Tuning a nanobody against the chaperone ShcF

The target is ShcF, a type III chaperone protein from the Pseudomonas syringae group: MKNAFDLLIDRLAKDYKMPELPVNQHEHEVYCFDFKEVSIKIYQDAFKWVYFLSDIGVVDTLDSHACQRLLRLNEFNLSTPFFTVGLTERNGGVVHTRIPLLNLDSVEMRRVVEALLNVSGEVKKTFGFV

The starting binder is a nanobody: QVQLVESGGGLVRTGGSLRLSCAASGSSFIILVVKWYRQAPGLQREWIATINSYLSTEYASSVEGRFTGSRENEETVYLYLNNLEPEDTAVYYCEVYDYARGEDYWGQGTQVTVSS

The site centers on a target helix running from Arg111 past Lys125, where hydrophobic Ala115, Val119 and Val123 lie among polar Glu114, Asn118 and Glu122. Target Leu73, Glu37 and a loop carrying Ser79 and Phe83 border it. All three nanobody binding loops, CDR1 to CDR3, reach this surface.

Every structure and binding change here is computed, not measured. Numbering is sequential along each chain, with no antibody scheme. Each trial mutates the best binder so far, the incumbent, and is compared with it.

What do p.Asn52Leu in CDR2 and p.Ala100Trp in CDR3 do together?

Prediction: A large loss. Binder Asn52 has no consistent partner, while Ala100 rests against target Tyr16 and Phe35. Tryptophan may be too bulky there, but the variant cannot be placed reliably, and neither mutation is tested alone.

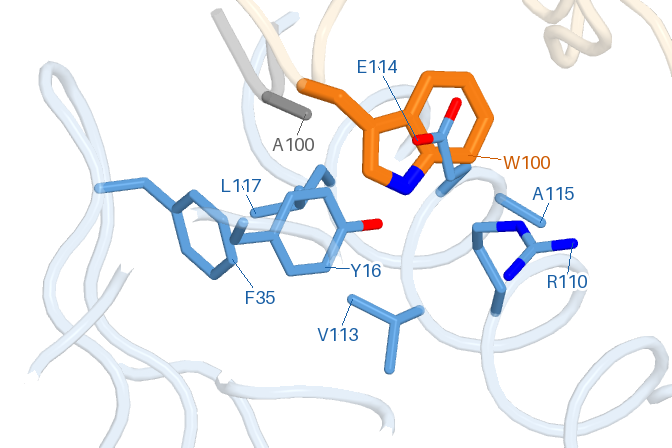
The p.Ala100Trp mutation is overlaid on the earlier pose, with the old side chain gray, the new one orange and target residues, including Tyr16 and Phe35, blue. In every panel, a dashed line is a polar contact in that particular model; some don't hold up in repeat predictions, and the text doesn't count them.

How does p.Tyr99Asn in CDR3 fare?

Prediction: It underperforms in silico. Binder Tyr99 lies against target Glu37 and the helix from Leu117 to Lys125, hydrogen bonding to Glu122 and Lys125. The variant's placement is uncertain, but asparagine probably cannot cover the same surface.

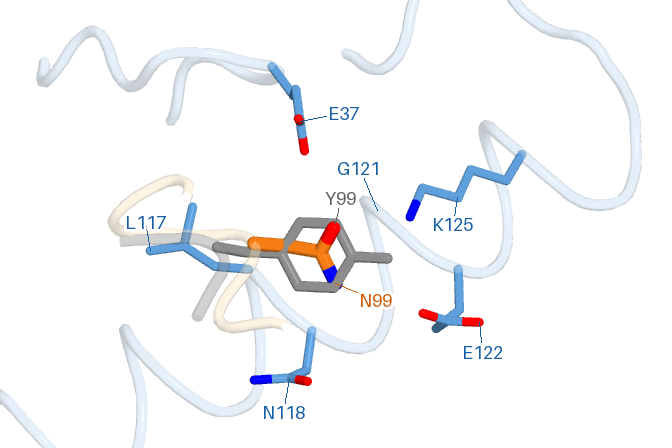
Overlaid on the earlier pose, p.Tyr99Asn appears with target Glu37, Glu122 and Lys125.

What happens with p.Ser56Pro in CDR2?

Prediction: It is predicted to stabilize the complex and becomes the incumbent. Serine makes no lasting contact, whereas proline meets target Leu73. Binder Leu55 also reaches target Val119, and binder Glu58 forms a salt bridge with target Arg69, although binder Ile30 leaves target Arg111. Proline plausibly offers a nonpolar surface while stiffening the loop.

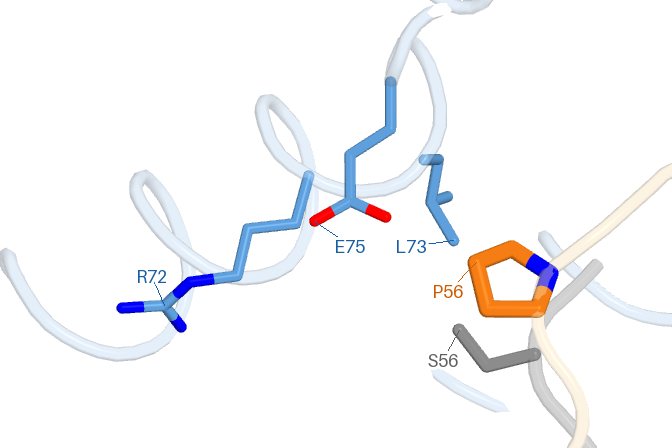
The p.Ser56Pro mutation is shown with target Arg72, Leu73 and Glu75.

What about p.Leu32Ile in CDR1 with p.Asn52Asp?

Prediction: The pair underperforms badly in silico. Binder Leu32 only grazes target Asn118, as binder Asn52 does target Glu122. Aspartate could repel that glutamate, but no dependable pose emerges, and the branching change at position 32 may also matter.

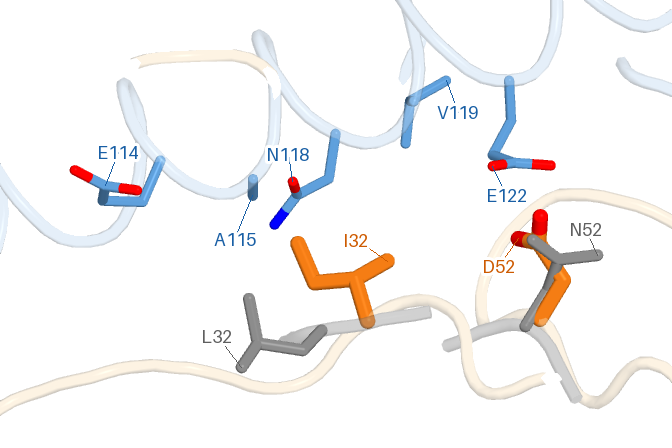
Both p.Leu32Ile and p.Asn52Asp appear with target Asn118, Val119 and Glu122.

How does the complex respond to p.Leu55Val in CDR2?

Prediction: It is predicted to be strongly destabilized. Binder Leu55 sits on a hydrophobic patch of target Leu73, Val119 and Val123. Valine is also nonpolar but shorter, so lost reach is a reasonable guess, without a trustworthy structure to confirm it.

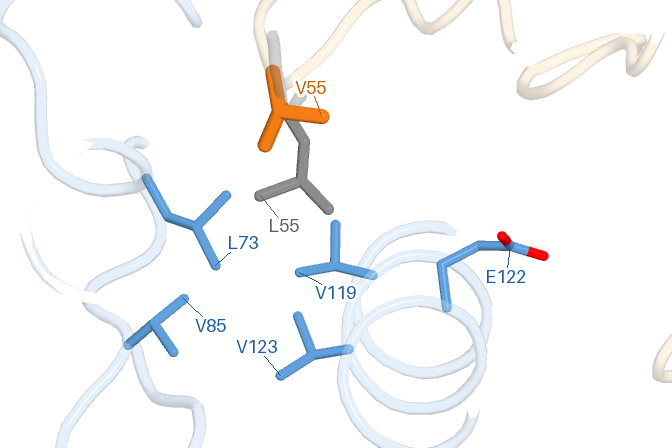
The p.Leu55Val mutation is laid over the earlier pose beside target Leu73, Val119 and Val123.

What does p.Tyr99Met do?

Prediction: It brings a large predicted loss. Methionine has neither the flat ring that lies along the target helix nor the hydroxyl available for hydrogen bonding. Either could matter, though the variant's own contacts remain unresolved.

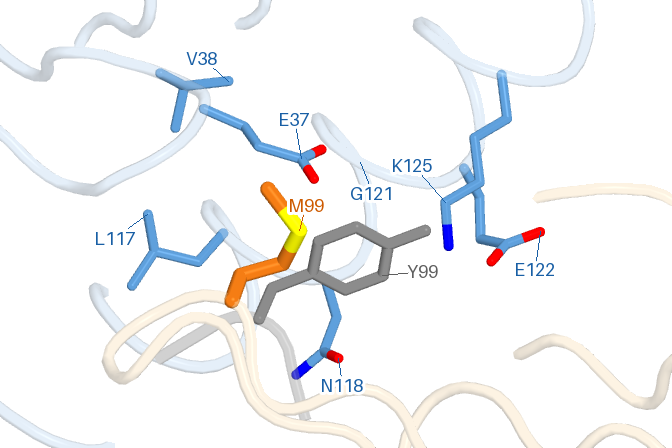
Target Glu37, Asn118, Glu122 and Lys125 are drawn around p.Tyr99Met.

Where does combining p.Tyr54Phe in CDR2 with p.Arg101Ser in CDR3 lead?

Prediction: To a loss in silico. Binder Tyr54 touches target Ser79, Phe83, Ala115 and Val119 and hydrogen bonds to Arg111. Phenylalanine, lacking the hydroxyl, sits instead against target Val119, Glu122 and Val123. Serine gives up binder Arg101's salt bridge with target Glu114. The two effects cannot be separated here.

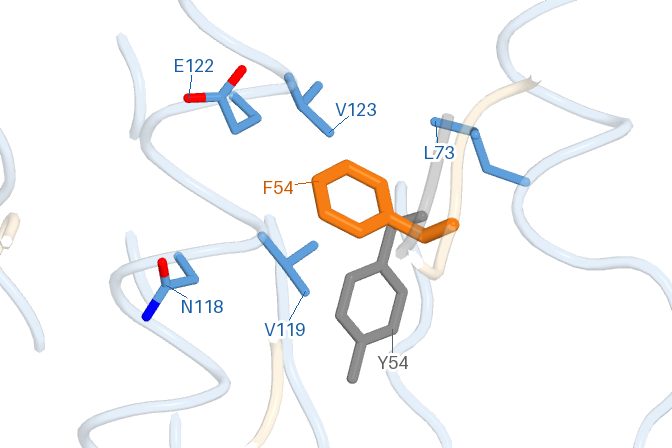
With the old binder laid onto the new pose, p.Tyr54Phe appears near target Val119, Glu122 and Val123.

What is the effect of p.Leu55Pro?

Prediction: It is expected to destabilize the complex. Proline touches target Glu122 in place of leucine's hydrophobic patch, and neighboring binder Tyr54 loses target Ser79, Phe83 and Arg111. As with valine, the side chain may be too short, and proline may also distort the loop.

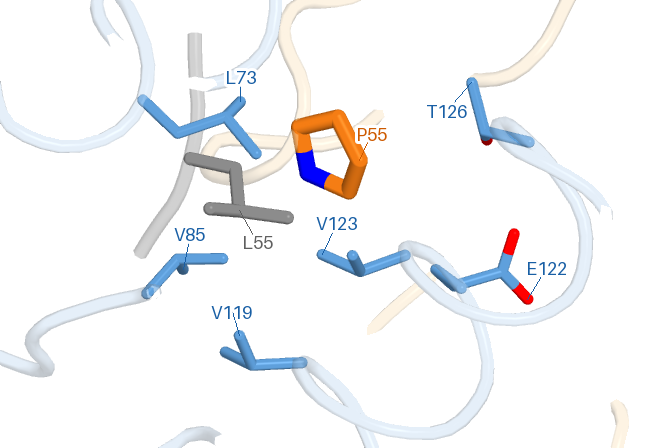
The p.Leu55Pro mutation is shown with target Leu73, Val119, Glu122 and Val123.

How do p.Asn52Phe and p.Tyr54His perform together?

Prediction: They far outperform the incumbent in silico, and both carry forward. Where asparagine hardly reaches the target, binder Phe52 covers target Val119, Glu122 and Val123. Binder His54 gives up tyrosine's helix contacts and settles against target Ser79, Pro81 and Phe83, hydrogen bonding to the Thr80 backbone. The rings seem to divide the work, a nonpolar one on the valines and a polar one on the loop, though neither can take sole credit.

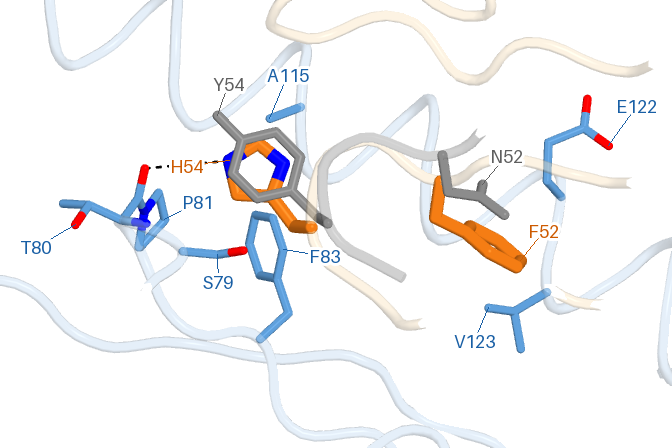
Both p.Asn52Phe and p.Tyr54His appear with target Ser79, Thr80, Pro81, Phe83, Glu122 and Val123.

What follows from p.Lys35Gln in CDR1 with p.Tyr99Met?

Prediction: A steep predicted loss. Binder Lys35 forms a salt bridge with target Glu122, despite lying near the like-charged target Lys125. Neutral glutamine cannot keep that bridge, and methionine again removes the tyrosine ring. The variant has no reliable placement, and since p.Tyr99Met fares poorly alone, glutamine's share is unclear.

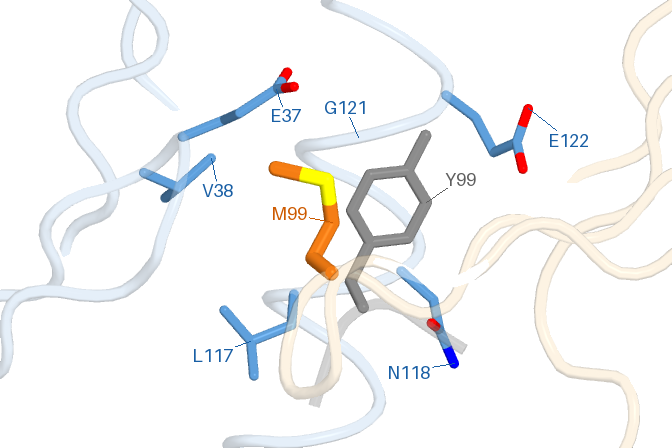
The p.Tyr99Met mutation is drawn with target Glu37, Asn118, Gly121 and Glu122.

What do p.Leu32Tyr and p.Arg101Thr change?

Prediction: They bring a predicted gain and form the new incumbent. Leucine only brushes target Asn118, while tyrosine lies against target Glu114, Ala115 and Asn118 and hydrogen bonds to Glu114. Threonine has no regular partner, shedding both arginine's salt bridge with target Glu114 and its closeness to positive target Arg110. Binder framework residue Glu74 also pairs with target Arg111. Tyrosine's broader contact is a plausible cause, but it is not isolated.

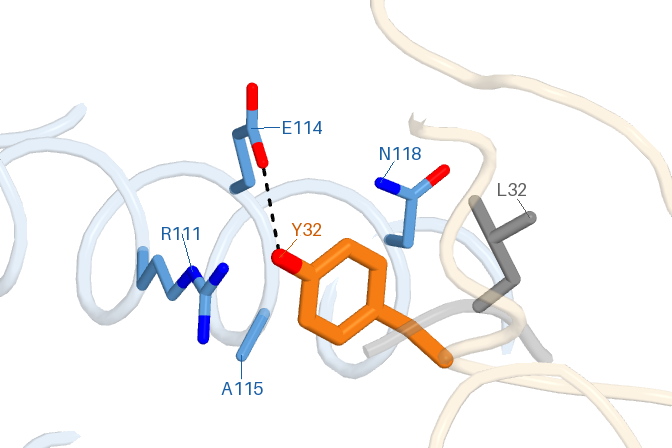
Target Arg111, Glu114, Ala115 and Asn118 are shown around p.Leu32Tyr.

How does p.His54Tyr fare alongside p.Asp98Ser in CDR3?

Prediction: The pair is predicted to destabilize the complex greatly. The binder shifts, and residue 54 trades the target loop for target Val119. Binder Val33 loses target Asn118 and Val119, while serine drops aspartate's faint contact with target Asn118. The larger ring may fit poorly with binder Phe52 present, though either mutation could drive the shift.

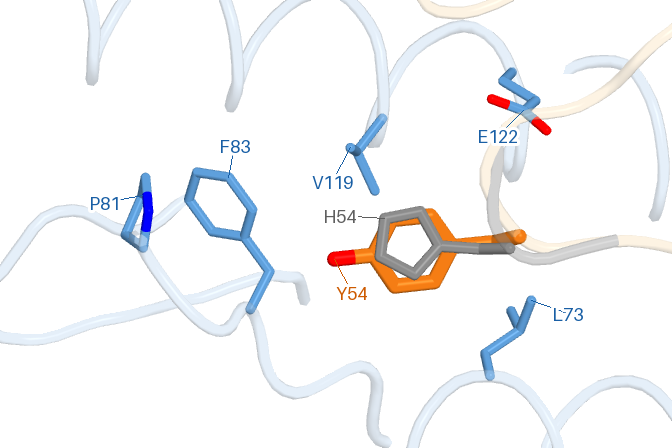
With the old binder laid onto the new pose, p.His54Tyr appears with target Pro81, Phe83 and Val119.

What comes of p.Tyr32Val with p.Tyr99Arg?

Prediction: The variant falls far behind in silico. Valine touches target Asn118 and Glu122 but loses the hydrogen bond to Glu114. Arginine forms a salt bridge with target Glu114 and still meets Leu117 and Asn118, yet leaves Glu37, Gly121 and Glu122. A new charge pair apparently cannot make up for removing both aromatic rings.

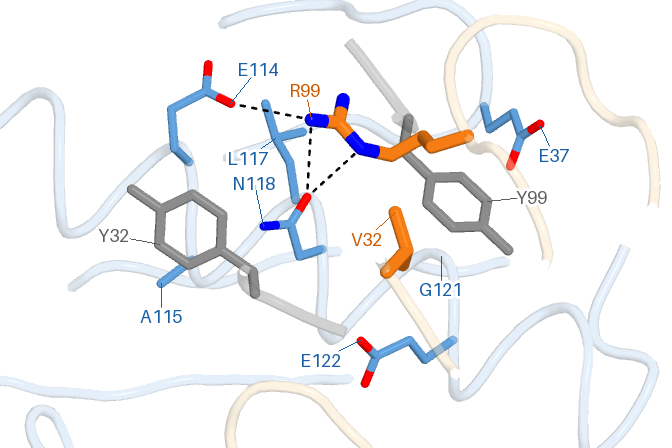
Both p.Tyr32Val and p.Tyr99Arg are drawn with target Glu37, Glu114, Asn118 and Glu122.

What does p.Pro56Arg do?

Prediction: It is about even in silico, so proline stays. Arginine keeps proline's contacts with target Leu73 and Glu75, and adds contact with Arg72, a backbone hydrogen bond with Leu73 and a salt bridge with Glu75. Binder Ile30 loses target Arg111. The richer contacts do not explain the tie; perhaps lost rigidity offsets them.

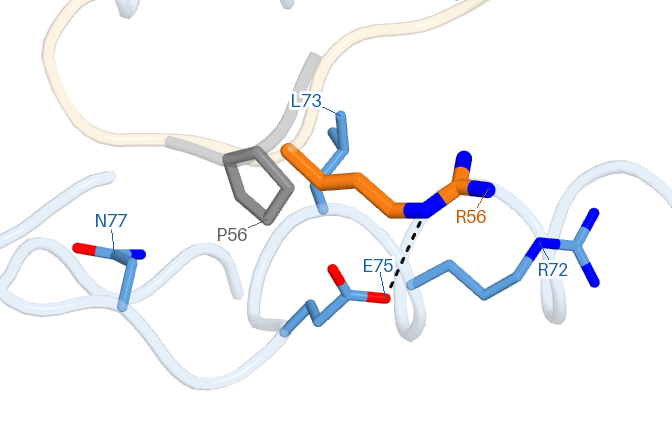
The p.Pro56Arg mutation appears with target Arg72, Leu73, Glu75 and Asn77.

How do p.Tyr32Leu and p.His54Tyr compare with the incumbent?

Prediction: They underperform by a wide margin in silico. Leucine gives up target Glu114 and Ala115 and merely skims Asn118. Binder Tyr54 keeps target Pro81 and Phe83, exchanges Ser79 for Ala115 and hydrogen bonds to Arg111. Thinner packing at binder position 32 may contribute, but the blame cannot be divided.

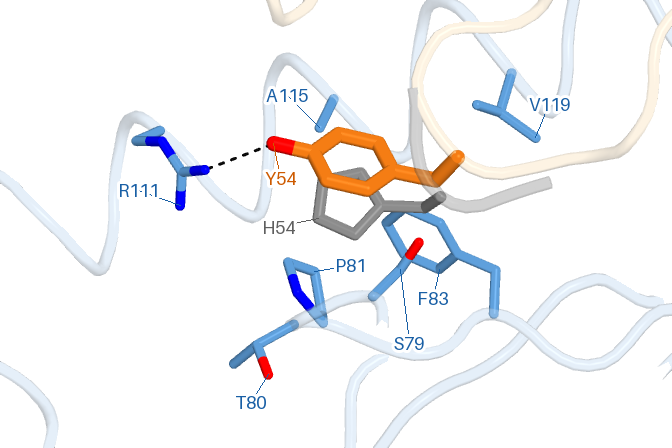
The p.His54Tyr mutation is shown with target Ser79, Pro81, Phe83, Arg111 and Ala115.

The best design overall carries p.Leu32Tyr, p.Asn52Phe, p.Tyr54His, p.Ser56Pro and p.Arg101Thr. It far outperforms the start in silico, with a confidently modelled interface.

Its sequence is: QVQLVESGGGLVRTGGSLRLSCAASGSSFIIYVVKWYRQAPGLQREWIATIFSHLPTEYASSVEGRFTGSRENEETVYLYLNNLEPEDTAVYYCEVYDYATGEDYWGQGTQVTVSS

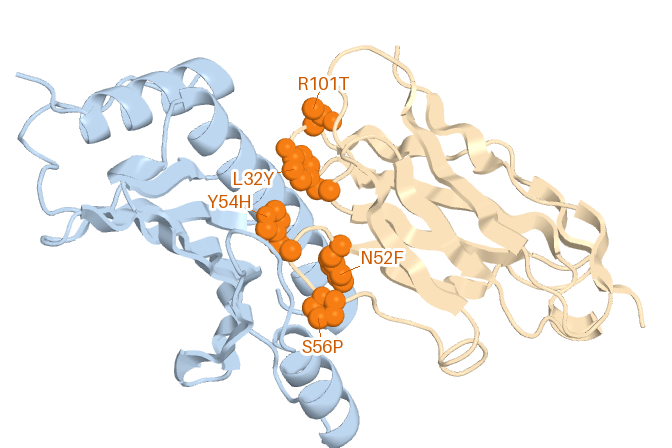
The whole final complex shows the target in pale blue, the binder in pale orange and the changed side chains as orange spheres.

What the predictions favor against ShcF is aromatic coverage of its helix. Binder Tyr99 spans target Glu37 and the stretch from Leu117 to Glu122, binder Tyr32 meets target Glu114, and binder Phe52 covers target Val119 and Val123. Beside them, the favored CDR2 has His54 against the target loop, a full-length Leu55 on hydrophobic surface, and Pro56 on target Leu73, where arginine does about as well. Binder Lys35, Glu58 and Glu74 complement the charges of target Glu122, Arg69 and Arg111, respectively. The evidence is cleanest at binder positions 55, 56 and 99, which are each mutated alone.

The predictions argue against replacing binder Tyr99 with asparagine or methionine, or shortening Leu55. Paired mutations also caution against aspartate at 52, tryptophan at 100, small aliphatic residues at 32, and tyrosine at 54 once Phe52 is present.